The target is a bacterial glutaredoxin.

Target sequence: MSKPAVDIYTKFTCGYCHRAKQLLSSKGVEFNEFDISMGGADKAKMLERAPNARTVPQIFIGDIHVGGSDDLAALERDGKLDAMLAG

Starting nanobody, numbered sequentially along the chain: QVQLVESGGALVQPGGSLRLSCAASGFTSNFIYARWYRQAPGKEREWVAGMLIVLGRPSYEDSVKGRFTISRDDARNTVYLQMNSLKPEDTAVYYCNVFDSEHYWGQGTQVTVSS

Computed backbone of the complex, before any changes:
């Protein structure tokens, strides 16, 4: 039983990032957080995975680019998030 | 009855292009996401590209970025994979996978890149 990895790219002092992490935590998800505040390899990786991304957070469930905090919340409101997290 | 039918696979020369189609029928609700996978002889099936349907958001495996494009035609309920600048290592059977709380798979379409 292999749940998809969840990756979230964040910055310091980011309210949307906090909301996204709270939602994921409420589901019992152990997500991988990558702080890109100072750029570097993690920011480069985020842009490689999501070339058009202009904001944080950026959230990935397995190979699927979800988007930001509002996109994650929309999946939850539509009842889709649990299925995506399970696999 | 849910049905996925892949098409568009062919023999092409290196540098060529192909467009694969995955026509979906029998679904009563929107998919969550659609994916393309491929499997070369003697290798494990690998993910190639995906699209989160509700947001229209594509994702790609590193080796195909810039060469392959996943897209969707809502009117025909069809997902496409445009493959440009094809290389011999792209040779594989390509499978469409659709997720709506359950995974559905097509039968695959053969892509062969050879001179």
């Amino acid at each position: 039983m292999s749940k998809p990895a969840v990756d979230i790219y964040t910055k310091f002092t980011c309210g949307y990032c906090h909301r996204a992490k709270q939602l994921l935590s409420s589901k019992g998800v152990e997500f991988n957080e990558f702080d890109i505040s100072m750029g570097g390899a993690d920011k480069a990786k985020m842009l490689e995975r999501a070339p058009n991304a202009r904001t944080v957070p950026q959230i990935f469930i397995g190979d699927i680019h979800v988007g930001g905090s509002d996109d994650l919340a929309a999946l939850e409101r539509d009842g889709k998030l649990d299925a995506m997290l399970a696999g | 009855q849910v049905q996925l039918v892949e098409s568009g696979g062919a023999l092409v020369q290196p540098g060529g292009s192909l467009r694969l189609s995955c026509a979906a029928s029998g679904f009563t609700s929107n998919f969550i996401y659609a994916r393309w996978y491929r499997q070369a002889p003697g290798k494990e099936r690998e993910w190639v590209a995906g699209m989160l349907i509700v947001l229209g958001r594509p994702s790609y495996e590193d080796s195909v970025k810039g060469r392959f494009t996943i897209s969707r035609d809502d009117a025909r309920n069809t997902v496409y994979l445009q493959m440009n600048s094809l290389k011999p290592e792209d040779t594989a059977v390509y499978y469409c996978n659709v997720f709506d709380s359950e995974h559905y798979w097509g039968q695959g379409t053969q892509v062969t890149v050879s001179s």

All structures and outcomes here are computed rather than measured, and rankings reflect each variant's predicted interface.

What happens with Leu55His and Glu102Arg in the binder? Leu55, in CDR2, rests against the target's helical Asp71, while Glu102, in CDR3, has no consistent partner.

Result: The variant ranks better than the start and becomes the reference, the design on which further substitutions are made and judged. His55 keeps the packing and adds a hydrogen bond to target Asp71. Elsewhere, binder Arg35 gains contact with target Ile64, while binder Arg57 and Ser59 lose some contact with target Val66 and His65. A polar side chain probably suits the carboxylate better than leucine does, though Arg102, still without a steady contact, may also contribute.

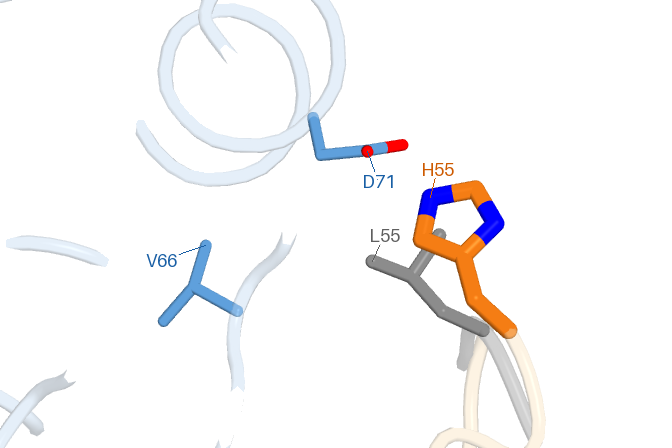
Leu55His beside target Val66 and Asp71, with the old side chain gray, the new one orange and target residues blue. In every panel, a dashed line is a polar contact in that particular model; the text counts only contacts that most of the models share.

How does the binder respond to Arg35Lys and Asp100Tyr? Arg35, in CDR1, forms a salt bridge with Asp63 in a target loop and touches the neighboring Ile64. Binder Asp100 makes no lasting contact.

Result: The ranking is about level, so the reference stays. Lys35 keeps both the bridge and the packing, and Tyr100 finds no regular partner. Either positive side chain seems to serve at position 35.

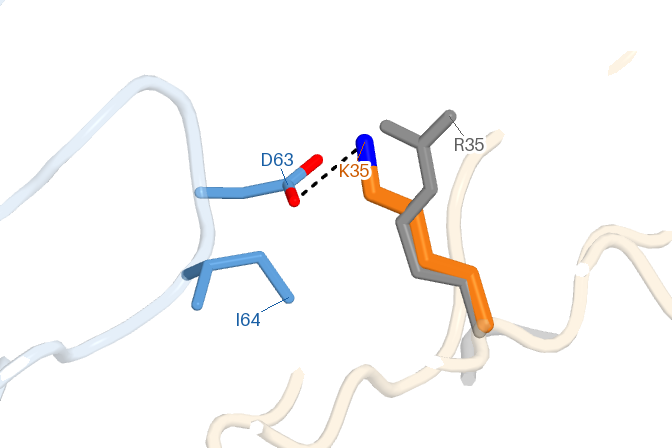
Arg35Lys next to target Asp63 and Ile64.

What about Arg35Gln with Arg57His? Arg35 pairs with target Asp63, and Arg57, in CDR2, lies across target His65 and Gly67 while bridging to Asp71.

Result: This variant ranks far worse and cannot be placed confidently on the target. Losing positive charge opposite Asp63 is one plausible cause, but the two substitutions cannot be separated.

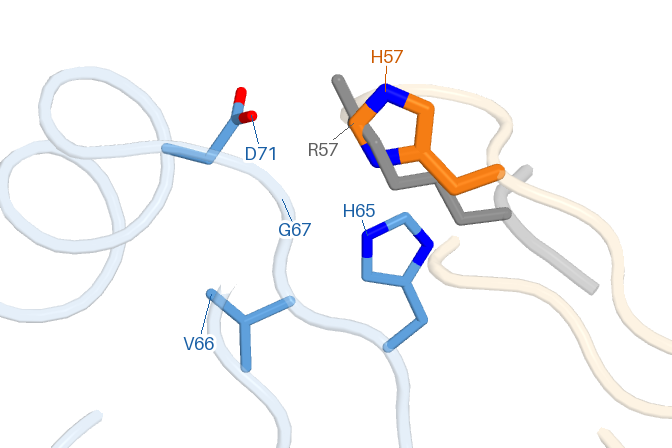
Arg57His near target His65, Val66, Gly67 and Asp71.

What do Tyr33Gly, Gly50Pro and Arg57Ser do together? Tyr33, in CDR1, covers target Ile64 and Met84. Gly50, in CDR2, grazes that same Ile64, and Arg57 reaches target His65, Gly67 and Asp71.

Result: They rank far worse, with no reliable binding geometry. Glycine leaves nothing to cover the hydrophobic pair, and proline may distort the binder's backbone.

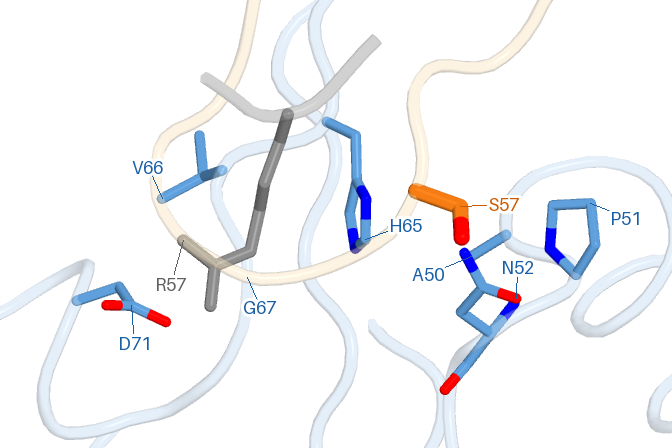
Arg57Ser, overlaid on the reference pose, near target His65, Gly67 and Asp71.

Does it matter if CDR3 takes Asp100Ile and Ser101Asn? Asp100 has no steady partner, and Ser101 only brushes target Ala83.

Result: The pair ranks worse, and its placement is uncertain. The sparse contacts of the old residues do not explain the drop.

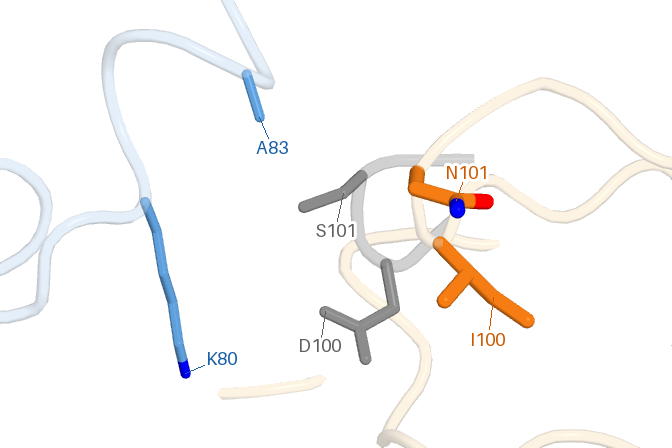
Asp100Ile and Ser101Asn with target Lys80 and Ala83.

Where do Asn30Asp, Phe99Glu and His103Ser land? Asn30, in CDR1, skims target Lys80. In CDR3, Phe99 sits against target Ala83 and Gly87, and His103 hydrogen-bonds to the backbone of that glycine.

Result: The variant ranks far worse and has no dependable pose. A likely cost is putting a carboxylate where an aromatic ring meets a largely nonpolar surface, although the other substitutions may share the blame.

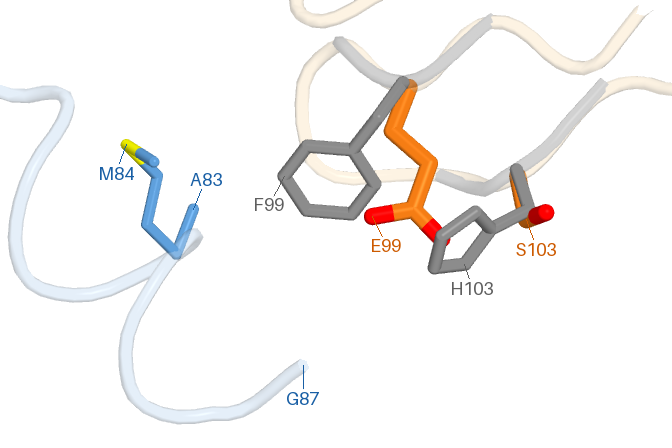
Phe99Glu and His103Ser, overlaid on the reference pose, with target Ala83, Met84 and Gly87.

How do Tyr33Leu, His55Lys and Phe99Leu fare? Tyr33 contacts target Ile64 and Met84, His55 hydrogen-bonds to target Asp71, and Phe99 meets target Ala83 and Gly87.

Result: Together they rank far worse, leaving the new contacts unclear. Leucine is hydrophobic but lacks a ring's broad face, so shape may matter at 33 and 99. Lysine could also be a poor fit at 55.

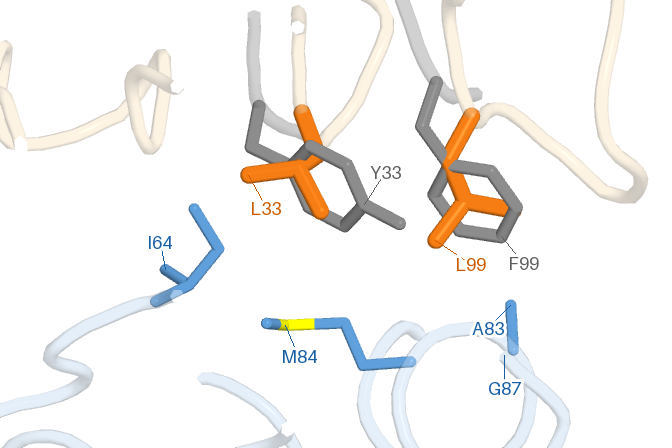
Tyr33Leu and Phe99Leu beside target Ile64, Ala83, Met84 and Gly87.

What comes of pairing Asn30Asp with Arg57Ile? Asn30 lies just within reach of target Lys80, while Arg57 packs against target His65 and Gly67 and forms a salt bridge with Asp71.

Result: This one ranks better, and both substitutions join the reference. Ile57 touches only target His65, and Asp30 has no stable contact. Binder His55 now packs against target Val66 and hydrogen-bonds to its backbone, and binder Leu52 reaches target Leu75. The salt bridge is evidently dispensable here, perhaps because a compact, branched side chain lets CDR2 settle closer to the target strand.

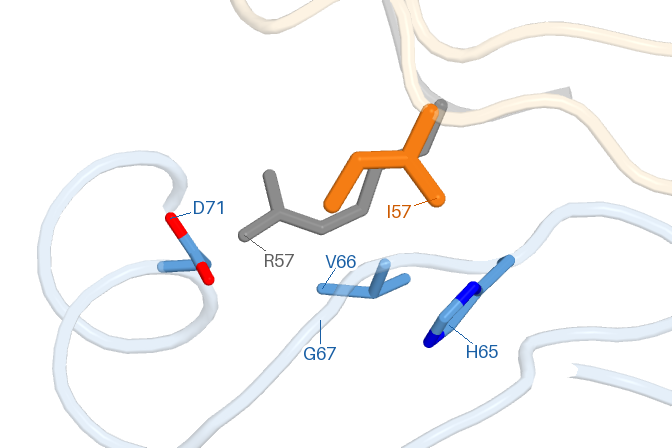
Arg57Ile alongside target His65, Val66, Gly67 and Asp71.

What if CDR2 carries Val54Tyr and Pro58Leu? Val54 has no regular partner, and Pro58 lightly touches target His65.

Result: The variant ranks far worse, without a trustworthy pose. Tyrosine might crowd the nearby target helix, or removing proline might loosen the binder's backbone.

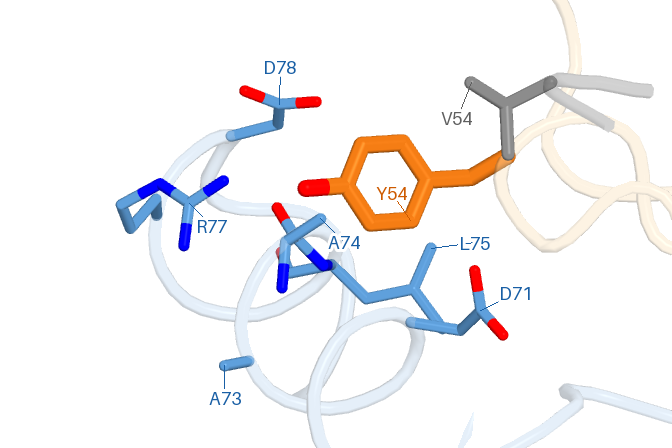
Val54Tyr, overlaid on the reference pose, by target Asp71, Ala74, Leu75 and Asp78.

How does Tyr33Ser with Phe99Leu compare? Tyr33 lies on target Ile64 and Met84, and Phe99 now spans target Ala83, Met84 and Gly87.

Result: It ranks far worse, and no clear arrangement emerges. Both rings flanking target Met84 are gone, which probably leaves this hydrophobic patch poorly covered.

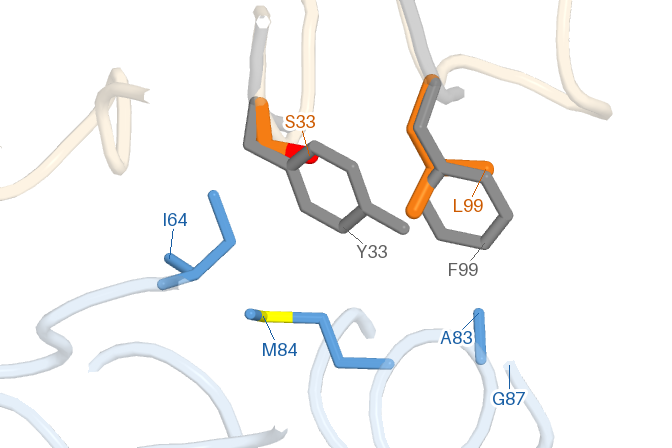
Tyr33Ser and Phe99Leu, overlaid on the reference pose, with target Ile64, Ala83, Met84 and Gly87.

What is the effect of Ile32Ser, Gly50Val and Ile57His? Ile32, in CDR1, leans on target Lys80 and Met84, Gly50 skirts target Ile64, and Ile57 rests on target His65.

Result: The trio ranks far worse and cannot be positioned with confidence. Serine offers less hydrophobic surface, valine may not fit where glycine sits, and histidine may pack less neatly than isoleucine. Any of these could be responsible.

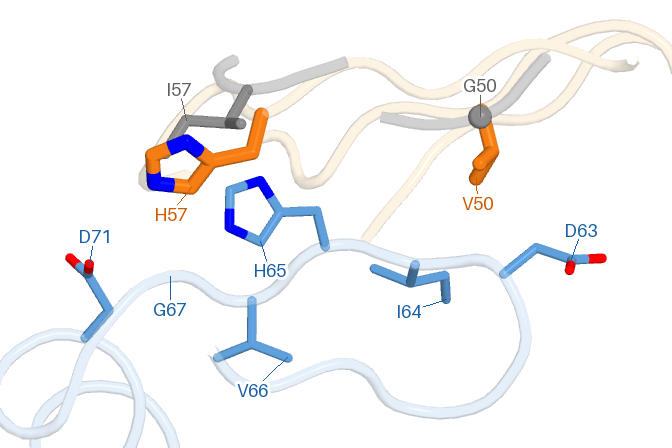
Gly50Val and Ile57His near target Asp63, Ile64, His65 and Asp71.

What happens when His55Leu and Ile57Arg restore the starting residues? His55 packs against target Val66 and Asp71 and bonds to the Val66 backbone, while Ile57 touches target His65.

Result: The reversal ranks worse. Arg57 regains its bridge to target Asp71 and takes over the bond to Val66, but Leu55 merely rests on Asp71. Binder Leu52 loses target Val66, binder Phe99 loses target Met84, and binder Ser59 shifts its hydrogen bond from target Asp63 to His65. Because the binder keeps Asp30 and Arg102, this comparison shows that the pair at 55 and 57 matters in itself, possibly by tightening the surrounding packing.

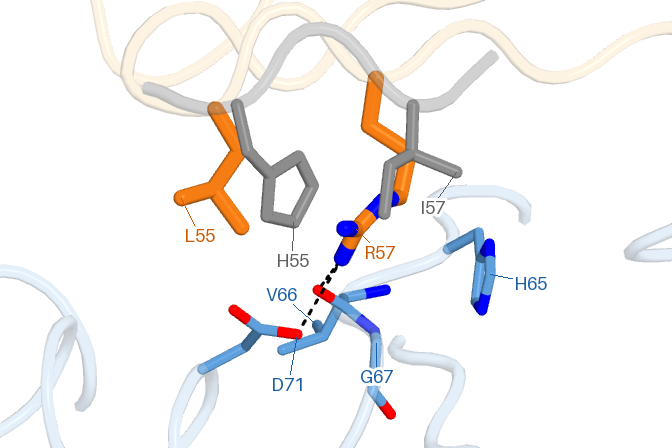
His55Leu and Ile57Arg with target His65, Val66, Gly67 and Asp71.

Where do Ile32Leu, Pro58Tyr and Phe99Trp leave the design? Ile32 contacts target Lys80 and Met84, Pro58 grazes target His65, and Phe99 covers target Ala83, Met84 and Gly87.

Result: It ranks far worse, with its placement unresolved. Positions 32 and 99 remain hydrophobic, so their shape may be the issue, or else the loss of proline at 58.

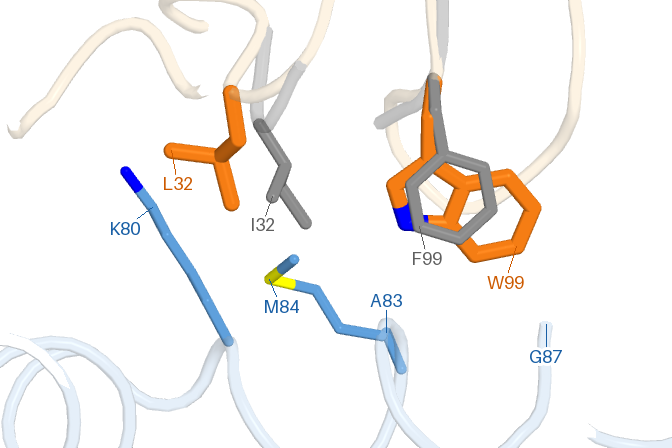
Ile32Leu and Phe99Trp, overlaid on the reference pose, with target Lys80, Ala83, Met84 and Gly87.

What do Phe31Pro, Val54Leu and His55Asn change? Neither Phe31, in CDR1, nor Val54 holds a steady contact. His55 touches target Val66 and Asp71 and bonds to the Val66 backbone.

Result: The variant ranks far better, and all three substitutions enter the reference. Leu54 reaches Ala74 and Leu75 on the target helix, Asn55 hydrogen-bonds to both the target's Val66 backbone and Asp71, and Pro31 just brushes target Lys80. Leucine's extra length plausibly fills out the hydrophobic contact while the small amide links strand and helix. Proline may stiffen CDR1, and the credit cannot be divided among the three.

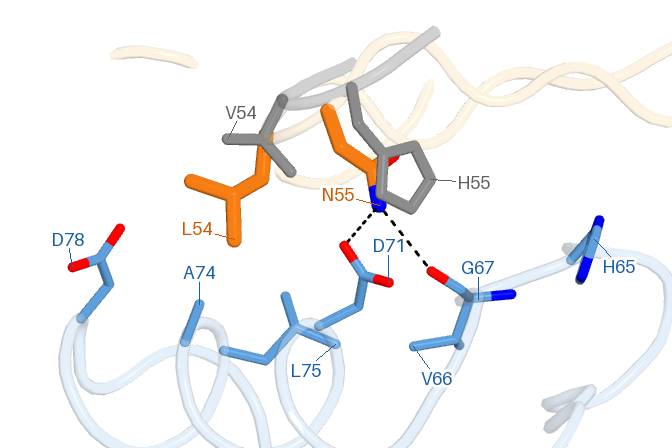
Val54Leu and His55Asn beside target Val66, Asp71, Ala74 and Leu75.

How do Asp30Asn, Arg35Leu and Phe99Leu affect this reference? Asp30 skims target Lys80, Arg35 bridges to target Asp63 and touches Ile64, and Phe99 meets target Ala83 and Gly87.

Result: The combination ranks far worse and yields no convincing pose. Leucine can supply neither the charge at 35 nor the ring at 99, and either loss could account for the fall.

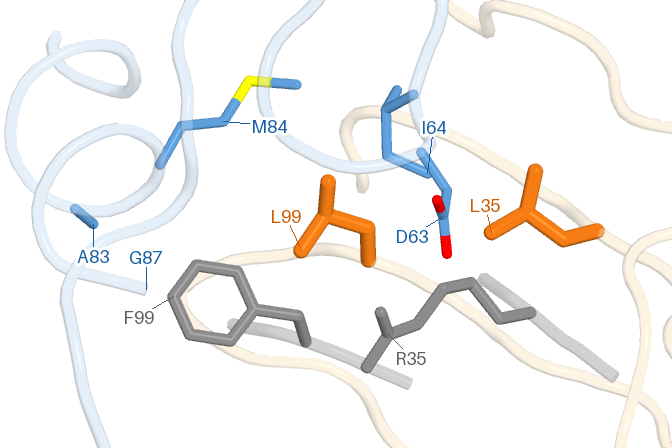
Arg35Leu and Phe99Leu with target Asp63, Ile64, Ala83 and Gly87.

What follows from Gly50Tyr, Pro58His and Ser59Glu in CDR2? Gly50 and Pro58 make glancing contact with target Ile64 and His65, respectively, and Ser59 hydrogen-bonds to the backbone of target Asp63.

Result: This variant ranks far worse despite its new contacts. Tyr50 packs against target Ile64 and His65 and bonds to the backbone at Asp63 and His65. Glu59 touches target Ala50 and bonds to His65, His58 has no steady partner, and binder Asp100 bridges to target Lys80. However, binder Trp47 loses its packing against target Asp63, and binder Leu52 leaves target Ile64 and Leu75. The bulky tyrosine may be prying apart packing that is worth more than the added bonds.

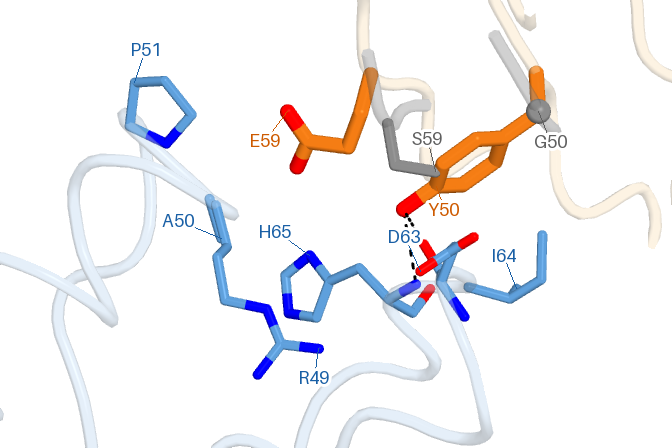
Gly50Tyr and Ser59Glu near target Ala50, Asp63, Ile64 and His65.

What about exchanging aromatics through Tyr33Phe and Phe99Trp? Tyr33 sits on target Ile64 and Met84, and Phe99 on target Ala83 and Gly87.

Result: The exchange ranks far worse, with no secure placement. Aromatic character alone appears insufficient: the hydroxyl at 33 may matter, tryptophan may be too large at 99, or both.

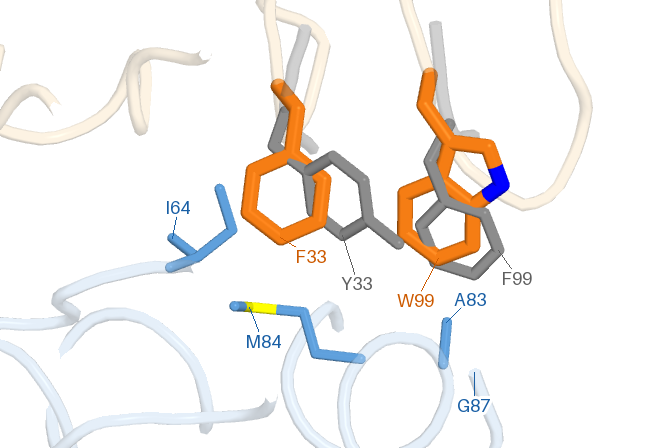
Tyr33Phe and Phe99Trp beside target Ile64, Ala83, Met84 and Gly87.

How does the design take Arg35His and Met51Gly? Arg35 pairs with target Asp63 and packs against Ile64, which the binder's Met51, in CDR2, scarcely reaches.

Result: It ranks far worse, and its contacts cannot be read reliably. Histidine is short and mostly neutral, so it probably cannot sustain the salt bridge. Glycine at 51 may also unsettle the base of CDR2.

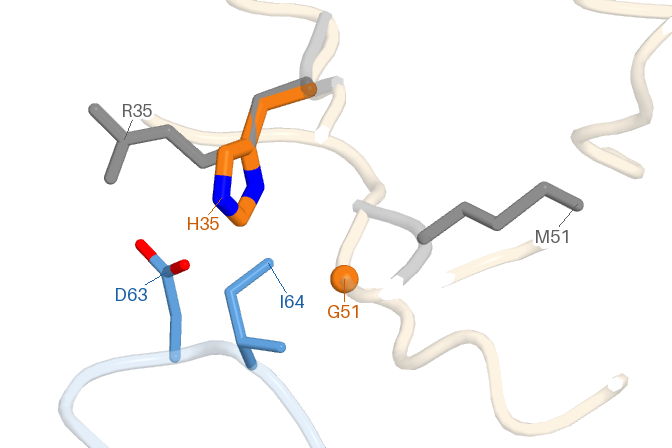
Arg35His and Met51Gly, overlaid on the reference pose, with target Asp63 and Ile64.

What do Asn55Ser and Ser59Gly bring? Asn55 hydrogen-bonds to the target's Val66 backbone and Asp71, and Ser59 to the backbone of target Asp63.

Result: The two rank far worse, leaving the pose in doubt. Serine may be too short to span asparagine's partners, and glycine has no hydroxyl to offer.

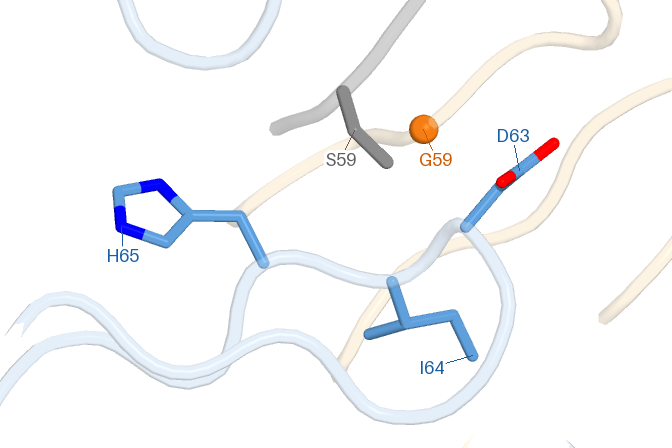
Ser59Gly next to target Asp63, Ile64 and His65.

The best design overall is the reference that emerges from Phe31Pro, Val54Leu and His55Asn. It ranks far better than the start, has a confidently predicted interface, and differs from the start by Asn30Asp, Phe31Pro, Val54Leu, Leu55Asn, Arg57Ile and Glu102Arg.

Final sequence: QVQLVESGGALVQPGGSLRLSCAASGFTSDPIYARWYRQAPGKEREWVAGMLILNGIPSYEDSVKGRFTISRDDARNTVYLQMNSLKPEDTAVYYCNVFDSRHYWGQGTQVTVSS

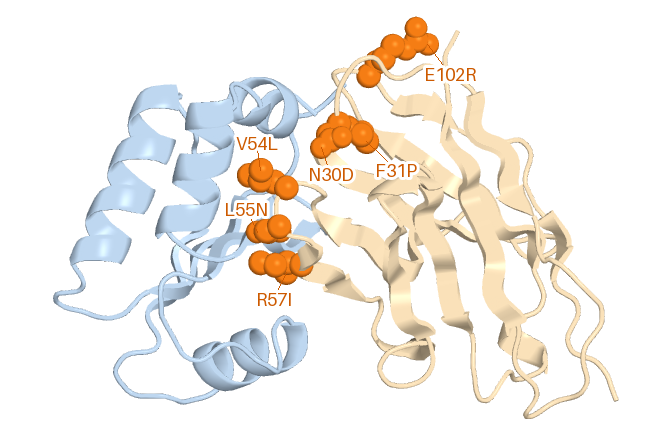
The final complex, with the target pale blue, the binder pale orange and side chains that differ from the start as orange spheres.

For this target, the predictions favor closely fitted hydrophobic cover over Ile64, Val66 and the neighboring helices. Binder Ile32, Tyr33 and Leu52 gather around target Met84, binder Phe99 covers target Ala83 and Gly87, and binder Leu54 extends the patch to target Ala74 and Leu75.

Along the target's Asp63 to Asp71 stretch, they favor well-placed polar groups: arginine or lysine at binder position 35 for Asp63, serine at 59 for its backbone, and a hydrogen-bonding side chain at 55, asparagine in the best design, for Val66 and Asp71. Beside these, a compact isoleucine at 57 is part of the best-ranked combinations, even at the cost of a salt bridge.

The predictions disfavor variants that remove the charge at 35, replace Ile32, Tyr33, Pro58, Ser59 or Phe99, or enlarge Gly50. Those substitutions all come in combinations, so each individual warning is an inference. Extra hydrogen bonds and salt bridges appear to be a poor trade when they cost existing packing.